How can a small helical protein hold on to a surface where leucine, valine and phenylalanine lie among charged and polar side chains? That is the problem posed by this largely helical site on an arthropod GrpE protein homolog. Every structure and binding verdict here comes from computation rather than experiment.

The target sequence is MQKQIEEARVFGIQKFCKDLLDVADVLGSALSSVPKEAVTADNPHLQNLYTGLEMTQAQMQAVFRRHGLTQLNPIGLKFDPNEHQAVFVHHDATKEPGTVAVVSKIGYKLKDRTIRPAMVGVVERT

The 91-residue minibinder starts as SSDEEFIEKFMILIEMFKTLAENILAVMKLVFPDDPDKVKKFEKVFEEMFKALDKIEESPDEEEAMEIFSEAMKKLEDALEILKEKLKKKS

In silico complex, binder last:
């Protein structure tokens, strides 16, 4: 009985977060579609749009953080199977094996619980 | 109770939706100054969603709330896709 109530609460939280994560992914995709170096004062229309979306992302993440929902974006860190899912192998002799070289999909935690692992490319051992 | 927990989670959802919608509308107003009708269409849709969510806050119904939230998130995605397309054109 108590276990079934707790499982229903977890299911509700997970459904709740899935819809928000889809929106977060679209916003991130929009920002990543333009290199930051192209965003200059010489193109004020691009600058206004990009900066507006960047501020929107910052405010969204602030609301997420206020409620204990934080992103996992482990580029450059060691692979952690508790929070990351390796979805392809990355070959780069200049990087330490077991390092996250690419983050193809940002993960999320709700408080201390991973809701979605980060989907990553990991540097392969020789 | 599980009803109180659902209401608390739903209030968080509403806060997140309102924050996102307000910021997206502000960006749309900034980047479509010559097409106020497009912005007004989204503004009207978001106002209708805000009203629907406010009604759910007064008398929560889990299934109705999840349907309204799912629809609201789709409208946010539609607005973001428009801004993403404009961002690509300006780059």
């Amino acid at each position: 009985m108590q276990k079934q109530i707790e499982e229903a609460r977890v299911f509700g939280i997970q459904k709740f977060c899935k819809d928000l994560l889809d929106v977060a992914d679209v916003l991130g995709s929009a920002l990543s579609s333009v290199p930051k170096e192209a965003v200059t004062a010489d193109n004020p229309h691009l600058q206004n749009l990009y900066t507006g979306l960047e501020m929107t992302q910052a405010q969204m993440q602030a609301v997420f953080r206020r409620h204990g929902l934080t992103q996992l974006n482990p580029i450059g860190l060691k692979f952690d199977p508790n929070e990351h899912q390796a979805v392809f192998v990355h070959h780069d002799a200049t990087k330490e094996p077991g390092t996250v070289a690419v983050v193809s999909k940002i993960g999320y935690k709700l408080k201390d619980r991973t809701i979605r692992p980060a989907m990553v490319g990991v540097v392969e051992r020789t | 109770s599980s009803d109180e927990e659902f209401i608390e989670k739903f209030m968080i959802l509403i806060e997140m939706f309102k924050t996102l919608a307000e910021n997206i509308l502000a960006v749309m107003k900034l980047v479509f100054p010559d097409d106020p009708d497009k912005v007004k269409k989204f503004e009207k849709v978001f106002e209708e969603m805000f009203k629907a969510l406010d009604k759910i806050e007064e008398s929560p119904d889990e299934e109705e709330a999840m349907e309204i939230f799912s629809e609201a998130m789709k409208k946010l995605e539609d607005a973001l896709e428009i801004l993403k397309e404009k961002l690509k054109k300006k780059s």

The binder meets the target mainly through its first and third helices. Each design makes substitutions in the parent sequence, meaning the best binder so far.

Does E5->D/N23->E make a weaker binder, given that E5 has no steady target contact, while N23 rests on target T56 and hydrogen bonds to Q59? Yes, it is predicted to be weaker. D5 remains out of contact, and E23 touches both target residues but loses the hydrogen bond. A neutral amide, which can donate as well as accept, may suit this spot better than a carboxylate.

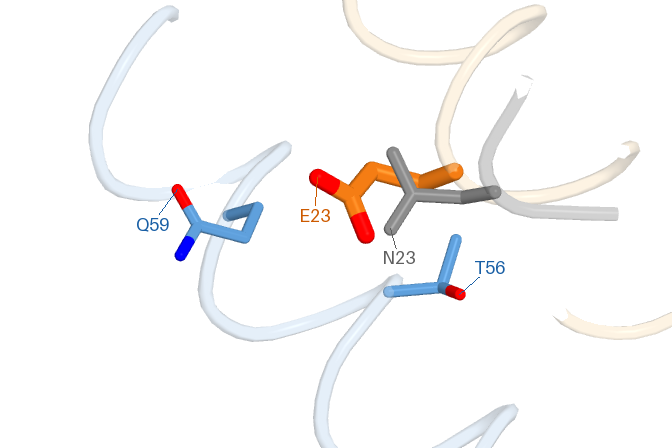
N23->E beside target T56 and Q59, with the old side chain gray, the new one orange and target residues blue. These views use one predicted model apiece and draw its polar contacts as dashes; the text counts only contacts that most of the models share.

Binder E77 lies against target V23 near the like charge of D22, and S91 touches target V34 and L46. Is E77->K/S91->A tighter, looser or the same? Tighter, by prediction, and it becomes the parent sequence. K77 rests against D22 and V23, while A91 keeps the serine's contacts. Relief of charge repulsion is a plausible reason, although the alanine may contribute.

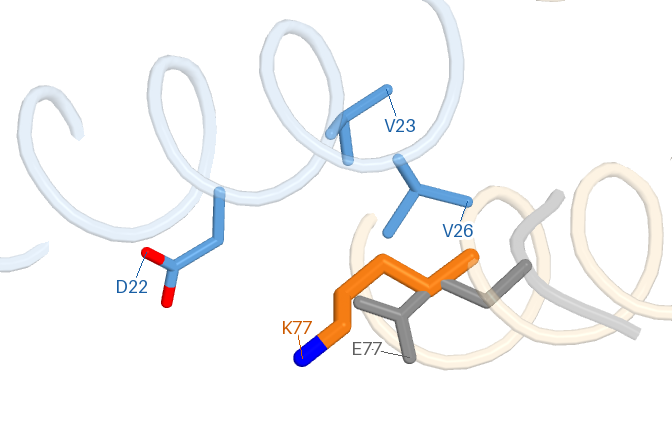
E77->K with target D22, V23 and V26.

Binder F10 sits against target F16, and L83 against target L49 and L53. If the parent sequence acquires F10->T/L83->D, which way does binding move? Far downward in the prediction, which yields no reliable bound arrangement. Putting a carboxylate against two leucines is probably costly, and so may be the loss of the aromatic ring.

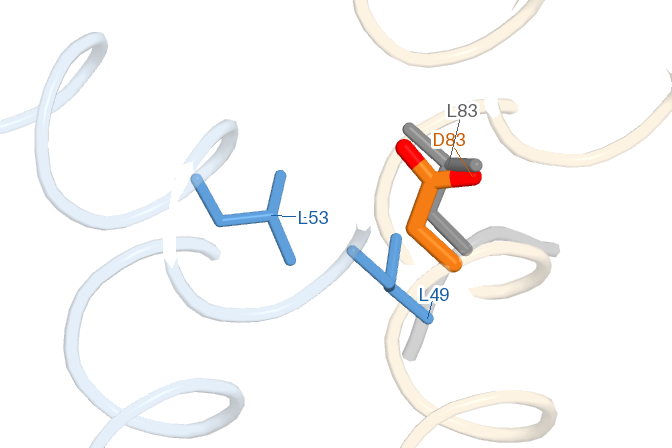
L83->D with target L49 and L53.

Does I24->F/L80->I undermine the parent sequence, in which I24 only grazes target T56 and L80 lies on target V26 and L27? Yes, predicted binding falls. F24 reaches target L27, L53 and T56, and I80 keeps the leucine's partners, though binder A91 loses target L46. The contacts do not explain the decline well, and added contact is evidently no guarantee of improvement.

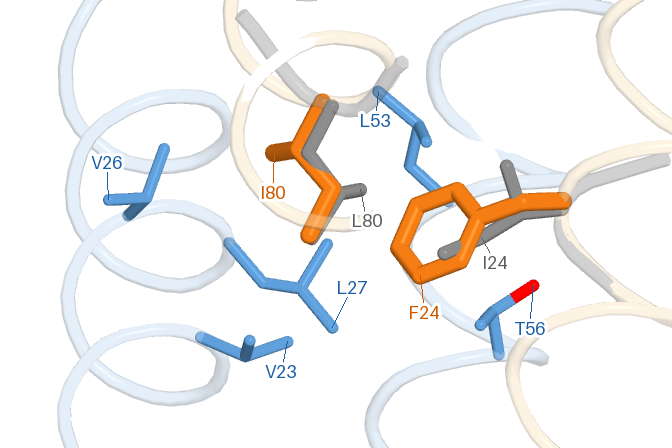
I24->F/L80->I with target V23, V26, L27, L53 and T56.

Is F10->Y/K86->P better, worse or the same, where F10 touches target F16 and K86 leans on target L49? Much worse, as modelled. Y10 has no steady target contact and P86 scarcely reaches L49. Proline lacks the backbone hydrogen a helix needs and may disturb the end of the third helix, though the tyrosine could also be responsible.

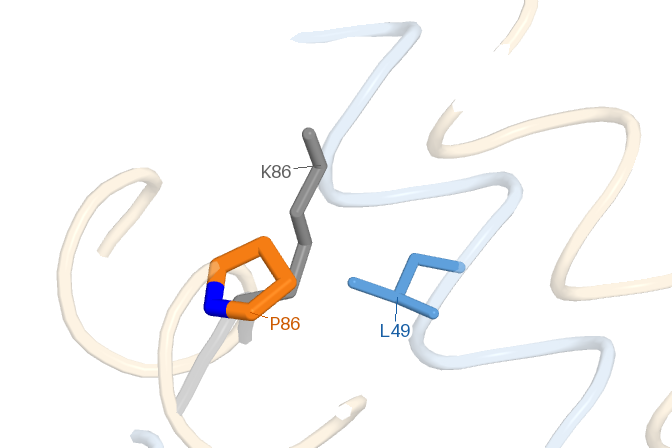
K86->P beside target L49.

Binder I12 touches target H67, and L87 nestles among target V34, L46, L49 and Y50. What does I12->Y/L87->W do to target engagement? It is predicted to weaken it greatly. The binder shifts, with Y12 on target V63 and W87 on A30 and V34, and binder E15 loses its salt bridge to target R66. One or both rings may be too bulky for the original fit.

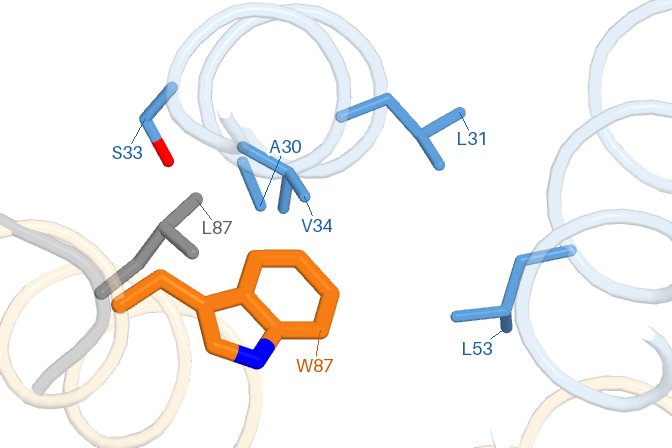
L87->W with target A30, L31, S33, V34 and L53, the old binder superimposed on the new pose.

Is the binder weaker with L87->S/K90->R, which replaces that same leucine and a lysine that touches target H45 and L46 and makes a backbone hydrogen bond with N43? No, it is predicted to be about equivalent, and the parent sequence stays. S87 touches only target L49, and R90 keeps H45 and L46 without the hydrogen bond. The contacts do not explain why these losses cost so little.

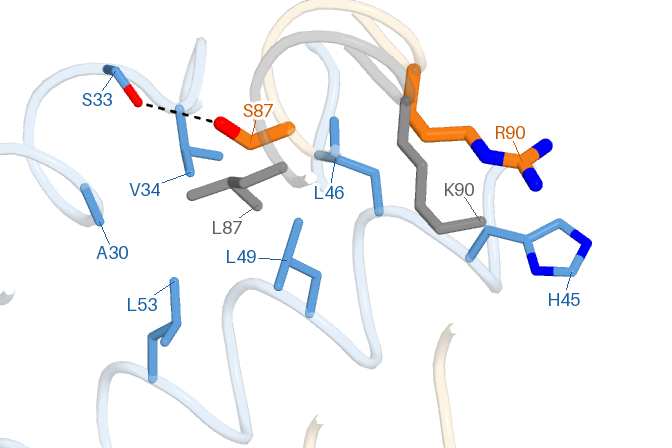
L87->S/K90->R with target A30, S33, V34, H45, L46, L49 and L53.

With binder I12 on target H67 and V27 on target G52, what is the verdict on I12->R/V27->W: tighter, looser or the same? Far looser, by computation. R12 still touches H67 and W27 spreads over target N48, L49 and G52, but binder N23 loses target T56 and binder L83 loses L49. Glycine lets a neighboring helix come close, and tryptophan may wedge the two apart.

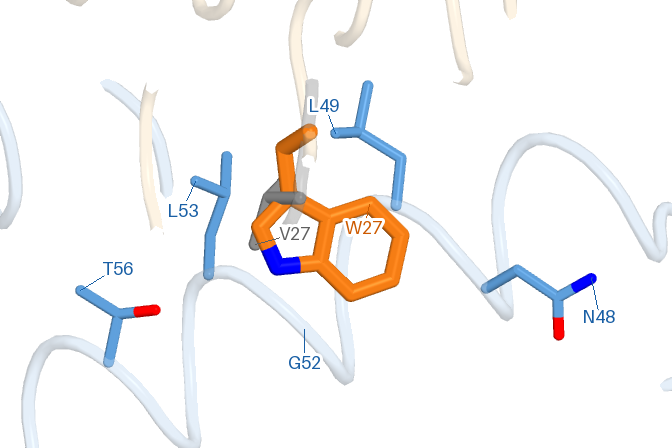
V27->W with target N48, L49, G52, L53 and T56.

Binder V27 faces target G52, while K84 lies on target S29 and A30 and hydrogen bonds to S29. Where would V27->Y/K84->N take binding? Steeply downward, the prediction says, and no dependable pose emerges. A second large ring at position 27 again suggests crowding, although the shorter asparagine may share the blame.

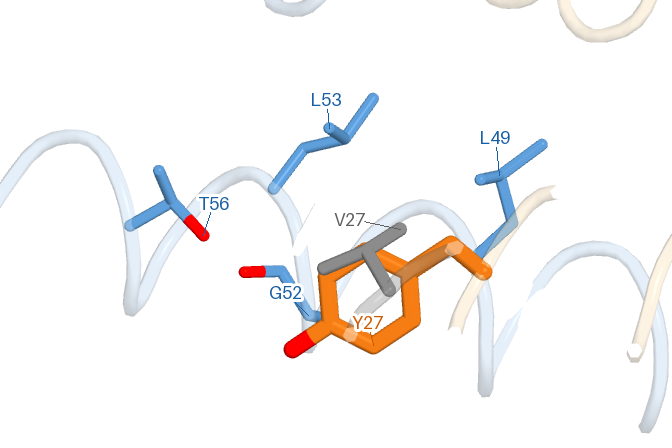
V27->Y with target L49, G52, L53 and T56.

Does L20->Q/L83->V undermine the hold that L20 has on target M60 and L83 has on target L49 and L53? Yes, the modelled binding is weaker. The binder shifts, Q20 meets target G52 and hydrogen bonds to the backbone of L53, and V83 has no steady contact. A polar amide may suit the methionine poorly, and valine may be too short to reach the leucines.

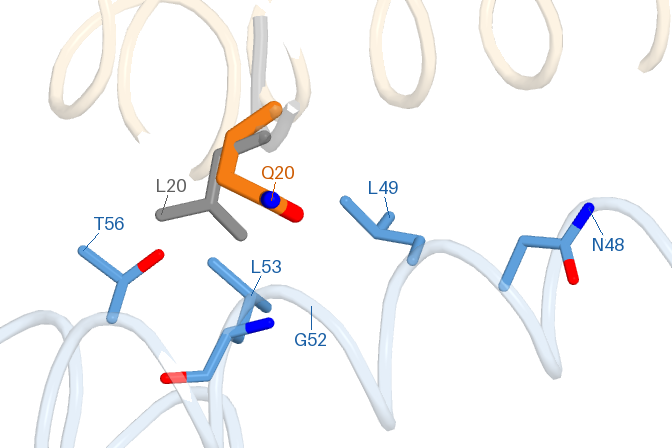
L20->Q with target N48, L49, G52, L53 and T56, the old binder superimposed on the new pose.

Binder V27 rests on target G52, and S70 just brushes target K15 and D19. Is V27->I/S70->T better, worse or the same? Better in the prediction, and both substitutions enter the parent sequence. I27 adds target L53 to its G52 contact, and T70 hydrogen bonds to D19. One extra carbon seems to extend the reach of position 27 without the crowding of a ring, but either substitution could supply the gain.

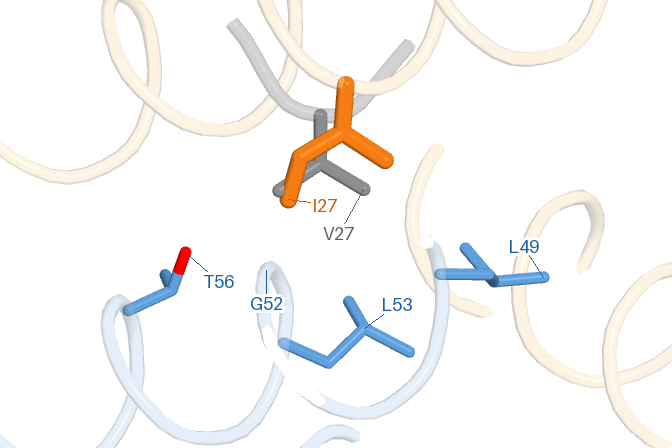
V27->I with target L49, G52, L53 and T56.

What follows for engagement from E5->N/L80->A, when E5 makes no lasting target contact and L80 covers target V26 and L27? Weaker engagement is predicted. N5 stays out of contact, A80 only skims target V23 and V26, and the binder shifts, losing the hydrogen bond from its N23 to target Q59. Alanine probably leaves this nonpolar patch underfilled.

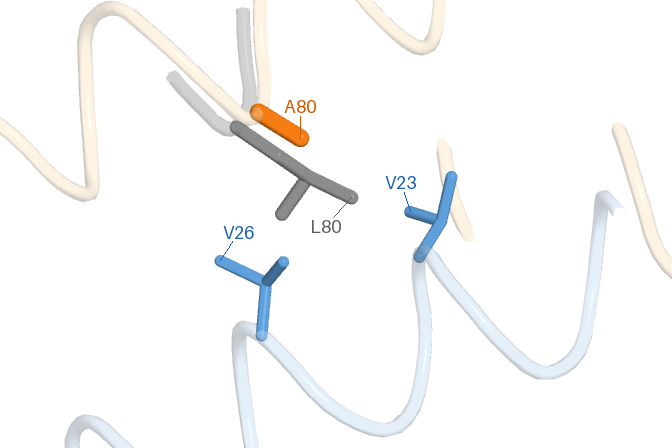
L80->A with target V23 and V26, the old binder superimposed on the new pose.

Binder K84 contacts target S29 and A30, with a hydrogen bond to S29, and K90 lies along target H45, L46 and L49. Does K84->Y/K90->L weaken binding? No, it is predicted to be roughly equal, and neither substitution is kept. Y84 gives up the hydrogen bond but adds target S33, while L90 keeps the lysine's contacts, including the backbone hydrogen bond with target N43. Neither positive charge appears essential.

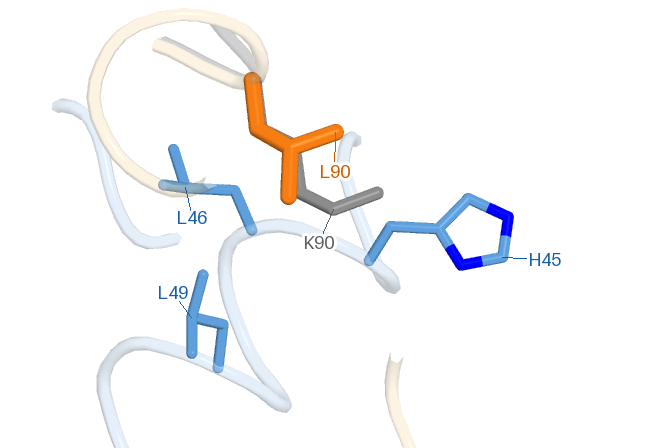
K90->L with target H45, L46 and L49.

Is L13->P/K90->L tighter, looser or the same, given that L13 touches target F16 and K90 touches target H45, L46 and L49? Tighter, as computed, and this becomes the parent sequence. P13 contacts target F16 and L20, and L90 keeps H45, L46 and the backbone bond with N43. Binder I12 also gains target L20 and F64. Proline may reshape the first helix so that it settles onto this nonpolar patch. K90->L brought no gain alongside K84->Y, which hints at the proline without isolating it.

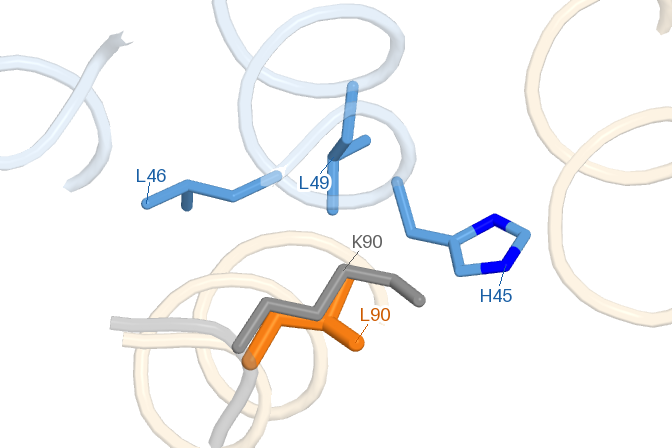
K90->L beside target H45, L46 and L49.

Binder L80 now sits on target L27, and E81 on target V26. Which way would L80->P/E81->R move binding? Sharply downward, according to the prediction. P80 touches V26 in place of L27, R81 hardly reaches V26, and binder I12 loses target L20 and F64. Here proline both removes a leucine contact and probably distorts the third helix, though the arginine's part is unknown.

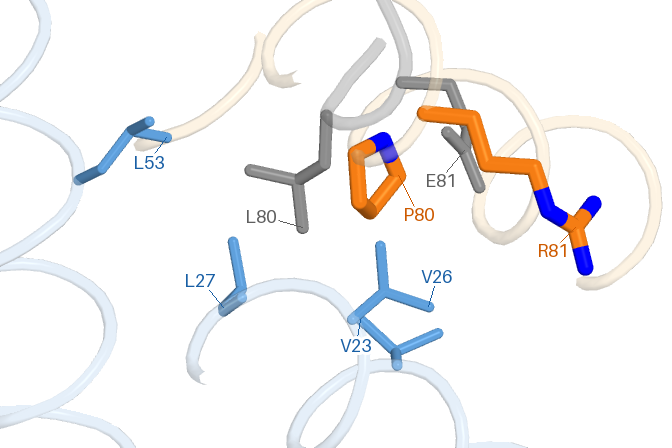
L80->P/E81->R with target V23, V26, L27 and L53.

Does L30->R/T70->R undermine the parent sequence, where L30 grazes target N48 and T70 hydrogen bonds to target K15 and D19? No, predicted binding keeps pace, and the parent sequence is retained. R30 only brushes target N48 and G52, while R70 forms a salt bridge with D19. Trading hydrogen bonds for an ion pair may be a roughly even exchange.

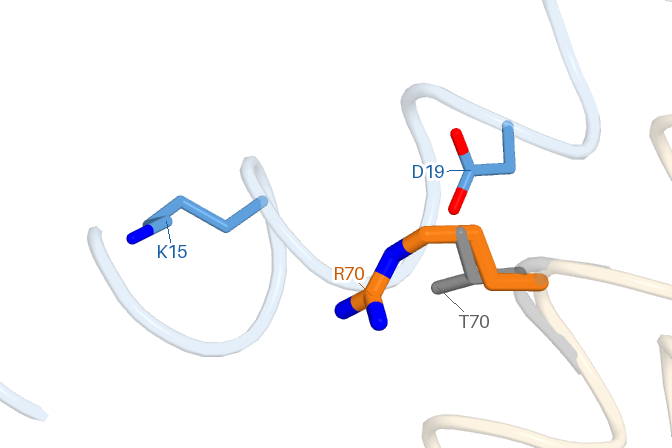
T70->R with target K15 and D19.

With binder K77 on target V26 and L83 on target L49, is K77->H/L83->Y better, worse or the same? About the same in the prediction, so neither substitution is carried forward. H77 touches target D22 and V26, and Y83 covers L49 and L53. Position 77 may simply need to avoid negative charge, and position 83 seems to accept a ring that preserves nonpolar contact.

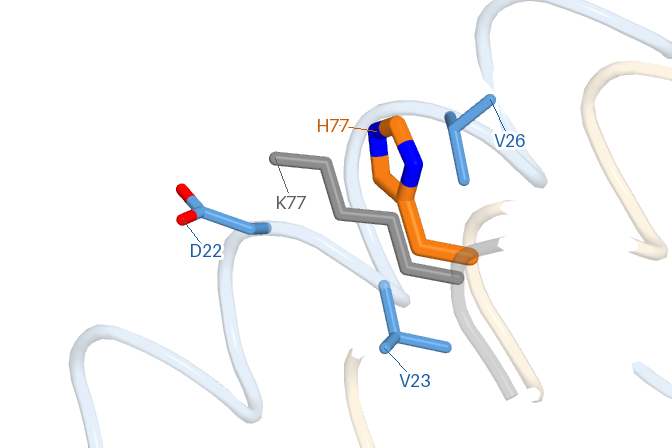
K77->H with target D22, V23 and V26.

The best design overall carries L13->P/V27->I/S70->T/E77->K/K90->L/S91->A. It is predicted to bind far better than the starting design, with a confidently modelled interface.

Its sequence is SSDEEFIEKFMIPIEMFKTLAENILAIMKLVFPDDPDKVKKFEKVFEEMFKALDKIEESPDEEEAMEIFTEAMKKLKDALEILKEKLKKLA

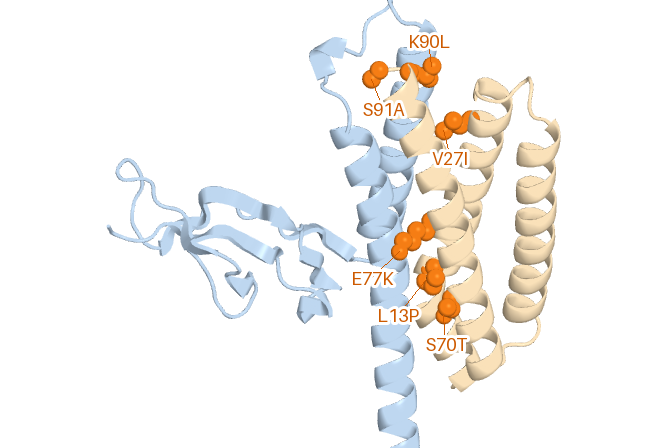
The final complex, with the target pale blue, the binder pale orange and side chains that differ from the start as orange spheres.

What, then, does this target want from a binder? Substitutions came in pairs, so lessons about single positions are inferences, but the predictions favor a long, closely fitted nonpolar face. On the first helix, binder F10, I12, P13, M16 and L20 cover target F16, L20, M60 and F64, and position 27 favors a medium aliphatic side chain such as isoleucine opposite target G52 and L53. On the third helix, they favor leucine at 80 against target L27, and leucine or tyrosine at 83 against target L49. Binder positions 84, 87 and 90 tolerate some variety.

Around that face, the modelled interface pairs binder E15 with target R66 and H67, binder N23 with target Q59, and a hydrogen bond donor at binder 70 with target D19. Lysine or histidine suits binder 77, near target D22.

The predictions argue against an acid at binder 23, 77 or 83, large rings at 27, tryptophan at 87, glutamine at 20, small residues at 80 or 83, and proline at 80 or 86, even though the best design has a proline at 13.